The target is an N-acetylmuramoyl-L-alanine amidase from Rhodospirillales, or possibly one domain of it. Its site consists mostly of loops, where charged side chains lie alongside a nonpolar patch. The binder is a nanobody, and each chain is numbered sequentially. All structures are computed, and every reported effect rests on a prediction of the interface, not a measurement.

Target sequence: MQVKRNRLEGVPFDATPHVGGPITPRFIVMHYTAGGSALGSVRAIKDRGLSAHLFVERDGSIIQTVDFTTEAFHAGPSSWRGFNGLNGHSIGIEIANLGFLDKRAGDGWTRDGLGRVFTADQVVVARHRNGGPEMAWESYPEAQLRAVEAITLALRAAYPTIQEVVGHDDIAPRRKVDPGPAFPMRRFQSLGGAAGSGTLAERDLGQFEVVVRDELNLRGGPGPAFTVLAKLAPGTKLRVLREDGDWRLVDLQGDGVQDGFVHGAFLRRLGS

Starting binder: EVQLVESGGGLVQAGGSLRLSCVASGINIKYINMAWYRQPPGNERDWVATIDGAFIMYADSVKGRFTVSRDNAKNTLYLQMNSLEPEDTATYYCWDDDHQIWGQGTLVTVSS

Folding the sequences together gives this model.
Amino acid sequence: MQVKRNRLEGVPFDATPHVGGPITPRFIVMHYTAGGSALGSVRAIKDRGLSAHLFVERDGSIIQTVDFTTEAFHAGPSSWRGFNGLNGHSIGIEIANLGFLDKRAGDGWTRDGLGRVFTADQVVVARHRNGGPEMAWESYPEAQLRAVEAITLALRAAYPTIQEVVGHDDIAPRRKVDPGPAFPMRRFQSLGGAAGSGTLAERDLGQFEVVVRDELNLRGGPGPAFTVLAKLAPGTKLRVLREDGDWRLVDLQGDGVQDGFVHGAFLRRLGS
Amino acid sequence: EVQLVESGGGLVQAGGSLRLSCVASGINIKYINMAWYRQPPGNERDWVATIDGAFIMYADSVKGRFTVSRDNAKNTLYLQMNSLEPEDTATYYCWDDDHQIWGQGTLVTVSS
């Protein structure tokens, strides 16, 4: 995947009139669309006089609507690293995803007016680090995440001025929650540089060690039907943020940000 | 044309209550991200609360005292303010995040 003349080569370009002046890209800002499809979201934000550089569908297909060195209107009121108004300093990527699912429908989750039900293997249960209740959040399919990773690598190669990959919820933490806790931001931060902020989290229950023969599944929710997000090696150290029946919400990096759920039978408390 | 009109501000004694309203036209508030902000005299706008569907967040300074809600039939966003303090004195603004539009504001003055 390559950038050529400020566009992704081989990617459809559907120009929007909602652009500003030239920019030097310093950040990549991840968004979710809160909508059903990427193409529908292109139309919806255009009708509102807004824009982004890229839209990424759940299958990993990509639409570009703004040249990468041209300002798109995606960030709104925002602040990061001493910059204000991140539209003038960033590339915005809109990732097709509904965000939170605030209504139960049998064993699944939905959103009022949606007409669709999500199962445990399609959600991540989390409390957003910026506040609010614990909710189910639509998970991001691996094909979509691979496309965003390829985009991130291509943009960093083309624009050495890019310092960091952030969420809309980093640069506007009081008004925005996208790309949300289901987005594996750490996967993209290693491509983009510095780790996230050191926000205060709920007091943890201490440090534990993974005690399994082979691997322990890290899941998106407190149950065996929830998607496996990662696998943890024996001896992996982690902090437990809370208990939920037999399940433990854990923090692998010690930064106060939840990483997922593991079965508590496979953890041993450490003395510090 | 999208418009937001706040009302319900006024003078209230410390410990008192007010309910602010933000009537929207040209949009359906049921499906959009909205917020309340406030601007104390001589200061910048501060965030108060956000509502997006059932997702609701509050600033620490108002948590437990203020409640945001919507009446979808009246297309109206509310801010219920209880246990008001002199520090709550500000012009209160409604914000539509999807269209990036402010209301004109309504002044709240809390006397000691």

In the starting model, K30 in the binder's CDR1 pairs with target D112, and F55 in CDR2 lies among target F100, M135, W137 and V177. In CDR3, D97 forms salt bridges with target R175 and K176, and D98 with target R48. All edits are to the binder. Each variant is built from and compared with the reference, the best design up to that point.

For the Q100->R variant, predicted affinity holds steady. The CDR3 glutamine only grazes target G76 and P77, whereas arginine rests against target L50 but approaches the positive charge of target R175. Packing and repulsion may cancel, and the edit is not kept.

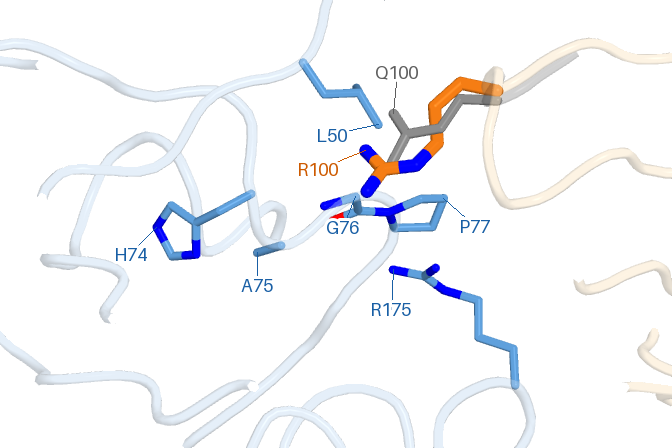
Q100->R near target L50, G76, P77 and R175, with the old side chain gray, the new one orange and target residues blue. Dashes in these pictures mark polar contacts in a single prediction; the text counts only contacts that most of the models share.

In terms of predicted binding, G53->P with D98->I makes the binder far inferior to the reference. Beforehand, G53 in CDR2 brushes target D102 and D98 pairs with target R48. The variant cannot be placed reliably, so its contacts are unknown. Lost charge pairing or a strained loop could be responsible, and both edits are dropped.

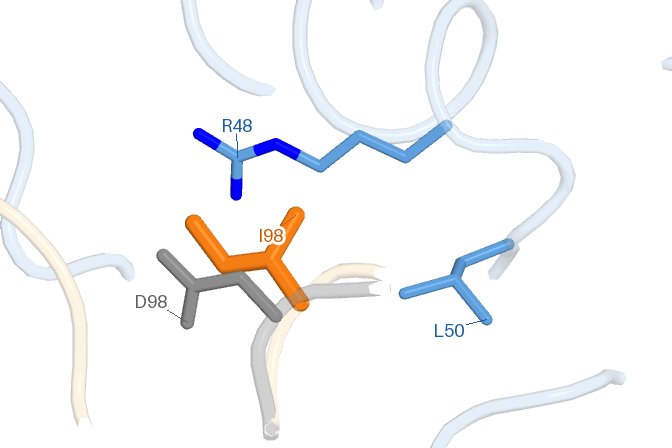
D98->I near target R48 and L50, with the variant laid onto the reference pose.

D52->N with A54->P is flagged for a predicted affinity gain. In CDR2, proline gives up alanine's packing and backbone hydrogen bond with target D102 and settles against target F100, P133 and M135, a nonpolar surface suited to its ring. Residue 52 loses its charge and now only skims target F100, R175 and V177. In CDR1, K30 gains a salt bridge to target D102, while Y31 hydrogen-bonds to that residue and meets target R111. Binder W47 loses its hydrogen bond to the target R174 backbone, and binder M57 leaves target N130 and G131. This comparison cannot divide the credit between the edits, and both enter the reference.

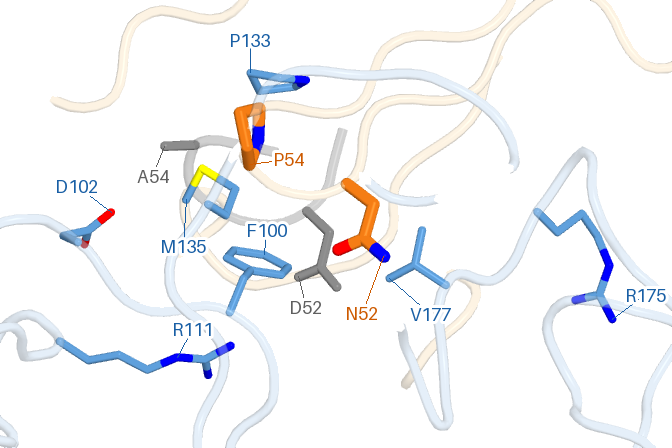
D52->N and A54->P near target F100, D102, P133, M135 and R175.

For the H99->N variant, modelled affinity is essentially unchanged. This CDR3 position trades packing against target R48 for a hydrogen bond to it, apparently an even exchange. H99 stays.

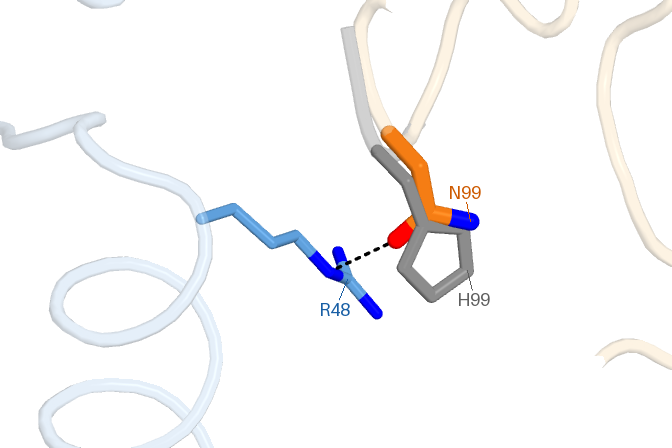
H99->N beside target R48.

Y31->W is expected to make the binder inferior to the reference. The CDR1 tyrosine hydrogen-bonds to target D102 and the D112 backbone while lying against D102, R111 and D112. Tryptophan still touches target R111 and D112, but the hydrogen bonds vanish, as does the salt bridge from binder K30 to target D102. A larger ring seems a poor substitute for the hydroxyl, and Y31 is retained.

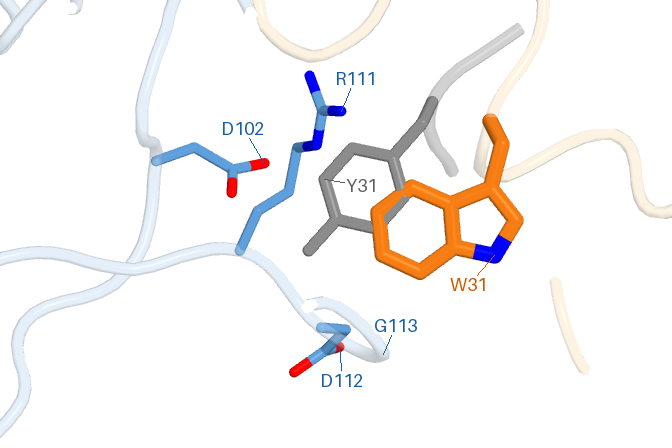
Y31->W near target D102, R111 and D112.

The reversion N52->D registers as a predicted affinity loss. Aspartate presses against target F100, which asparagine only skims, and binder M57 gains contact with target R175. Holding a carboxylate against a nonpolar ring may cost more than these contacts return. With P54 present, asparagine is thus favored in its own right, and it stays.

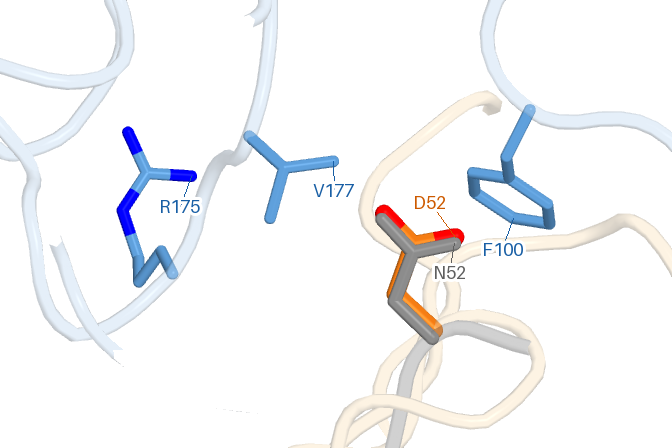
N52->D near target F100, R175 and V177.

For Q100->R, now made on the updated reference, computed affinity again holds steady. Glutamine already reaches target L50 here, and arginine simply does the same. The added charge finds no partner and is not adopted.

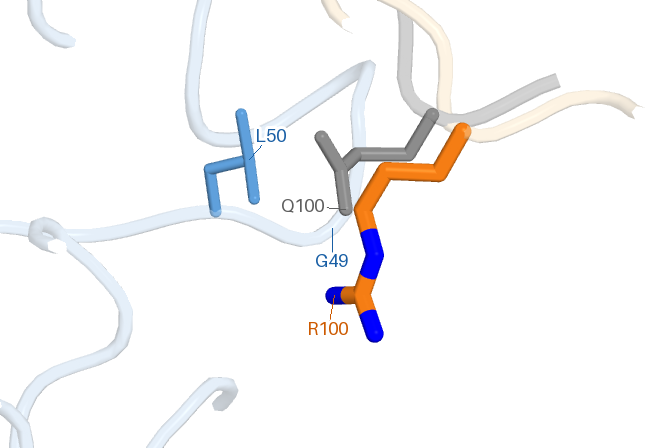
Q100->R near target G49 and L50.

In modelled binding, D98->F leaves the binder far below the reference. The aspartate, paired at this stage with target K176, gives way to a ring that leans on target R48. Binder W95 gains contact with target P77, but in CDR1 the K30 salt bridge and Y31 hydrogen bond to target D102 disappear, along with Y31's packing against target R111. An acid probably suits these basic surroundings better and may help hold the whole binder in position. D98 is kept.

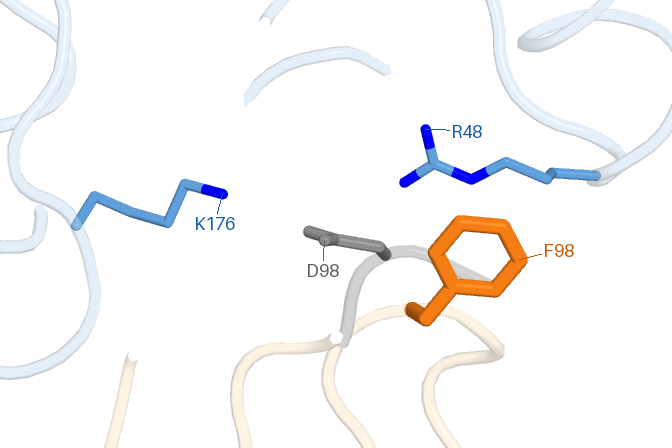
D98->F near target R48 and K176.

Y31->L with D97->G is flagged for a large predicted affinity loss. The edits remove the CDR1 tyrosine that bonds to target D102 and D112, and the CDR3 carboxylate that pairs with target R175 and K176. No dependable arrangement of the complex emerges. Either loss could matter, and neither edit is carried forward.

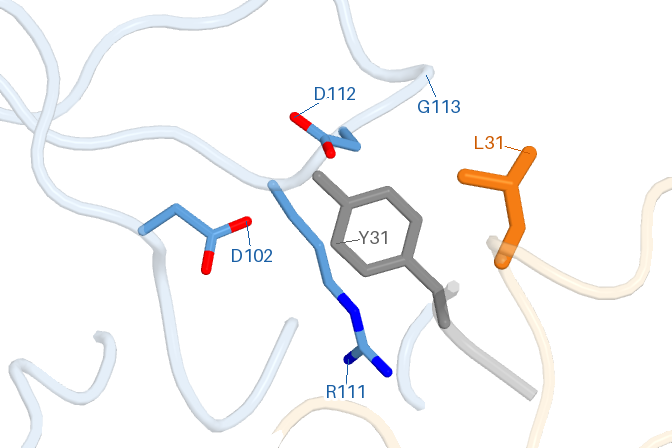
Y31->L near target D102, R111 and D112.

For the Y31->N variant, expected affinity declines. Asparagine scarcely reaches target D112 and reproduces none of tyrosine's hydrogen bonds. The salt bridges from binder K30 to target D102 and binder D98 to target K176 also go, although binder W95 meets target P77. Taken with the tryptophan result, this suggests that the position needs tyrosine's combination of reach and a polar tip. Y31 remains.

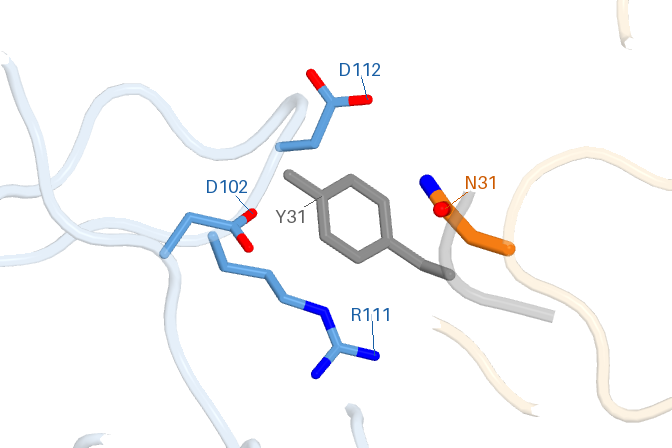
Y31->N beside target D102, R111 and D112.

In terms of binding the target, N52->F is predicted to fall short of the reference. Phenylalanine lies against target F100 and V177, which asparagine hardly contacts, so the contacts alone do not explain the loss. Since aspartate is also disfavored, a small neutral side chain may fit best. N52 stays.

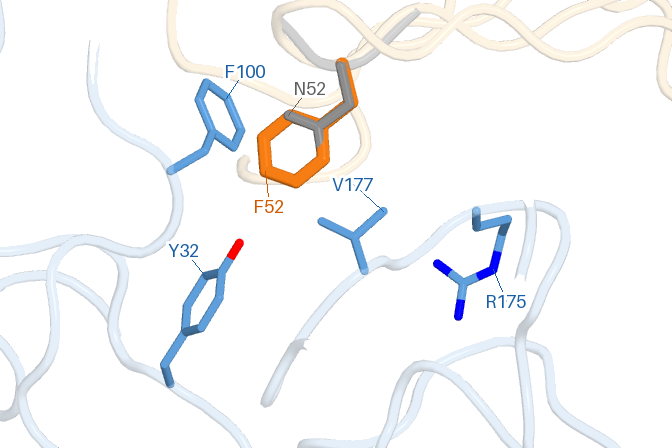
N52->F near target Y32, F100, R175 and V177.

F55->I registers as a computed affinity gain. The CDR2 phenylalanine spreads across target F100, H128, G131, G132, P133, W137 and V177. Isoleucine keeps target G132, W137 and V177, adds M135 and releases the rest. Its compact, branched shape may fit this nonpolar patch with less crowding. The edit joins the reference.

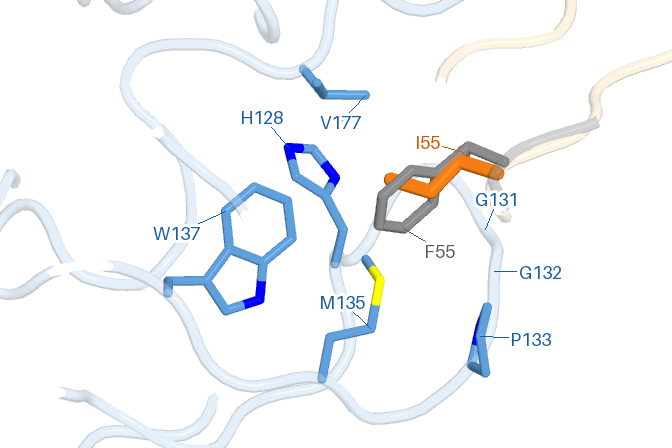
F55->I near target H128, G132, M135, W137 and V177.

K30->Y with G53->F is expected to make the binder far inferior to the reference. Lysine had formed salt bridges with target D102 and D112, and glycine had lightly touched target F100. The variant's placement is too uncertain to give new contacts. Removing the positive charge and crowding CDR2 are both plausible causes, and the edits are discarded.

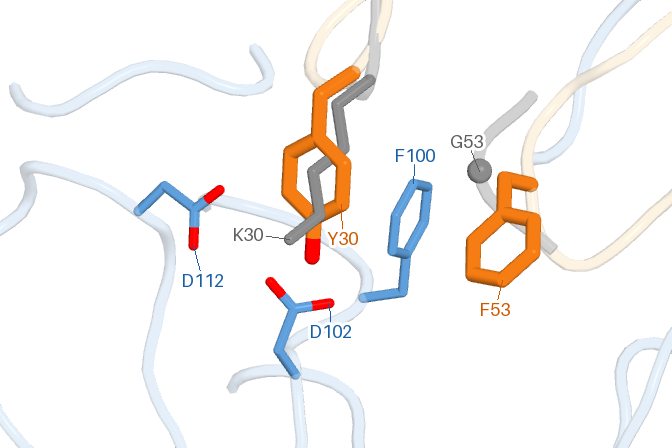
K30->Y and G53->F near target F100, D102 and D112, with the variant laid onto the reference pose.

M57->Y is flagged for a predicted affinity gain. This CDR2 tyrosine preserves methionine's contacts with target N130 and R174 and extends to V177, while binder Y31 gains a hydrogen bond to target D112. The broad ring probably fills the space between these target loops more fully. The edit is kept.

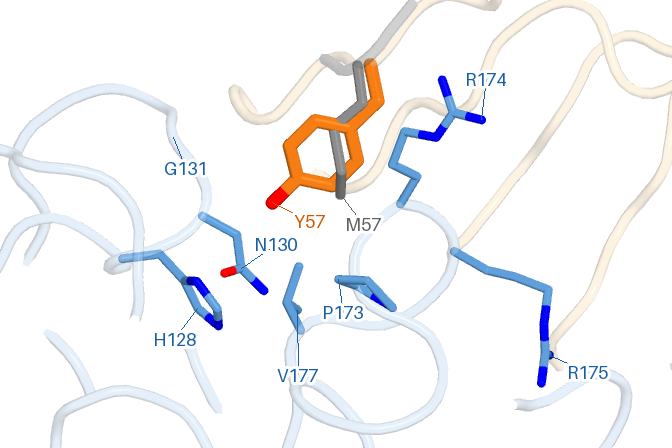
M57->Y near target N130, R174 and V177.

The best design overall carries D52->N, A54->P, F55->I and M57->Y. It is predicted to bind far better than the start, with a confidently modelled interface.

Final binder: EVQLVESGGGLVQAGGSLRLSCVASGINIKYINMAWYRQPPGNERDWVATINGPIIYYADSVKGRFTVSRDNAKNTLYLQMNSLEPEDTATYYCWDDDHQIWGQGTLVTVSS

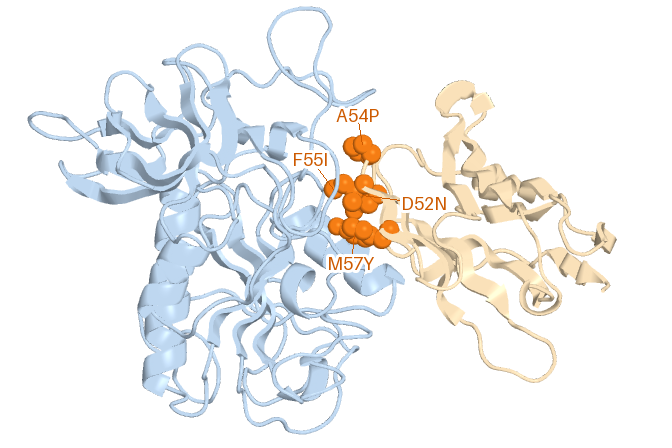
The final complex, with the target pale blue, the binder pale orange and side chains that differ from the start as orange spheres.

Against this target, the predictions favor close nonpolar packing by CDR2 supported by complementary charges. Binder P54 and I55 cover the patch of target F100, P133, M135, W137 and V177, with a small neutral asparagine at 52 and a tyrosine at 57. In CDR1, a positive K30 and a hydrogen-bonding Y31 suit acidic target D102 and D112. In CDR3, aspartates suit the basic surface: D97 pairs with target R175 and K176, and D98 is preferred to phenylalanine, although its final contact is a backbone hydrogen bond to target R48. Binder N33, W47, T50 and D60 also hold the target's R174 and R175 loop but are untested.

The predictions disfavor an acid or a bulky ring at binder position 52, replacement of Y31, and a hydrophobic residue at 98. Changes to K30, G53 and D97 call for caution, though the evidence there comes only from paired edits. The substitutions tried at 99 and 100 make little predicted difference.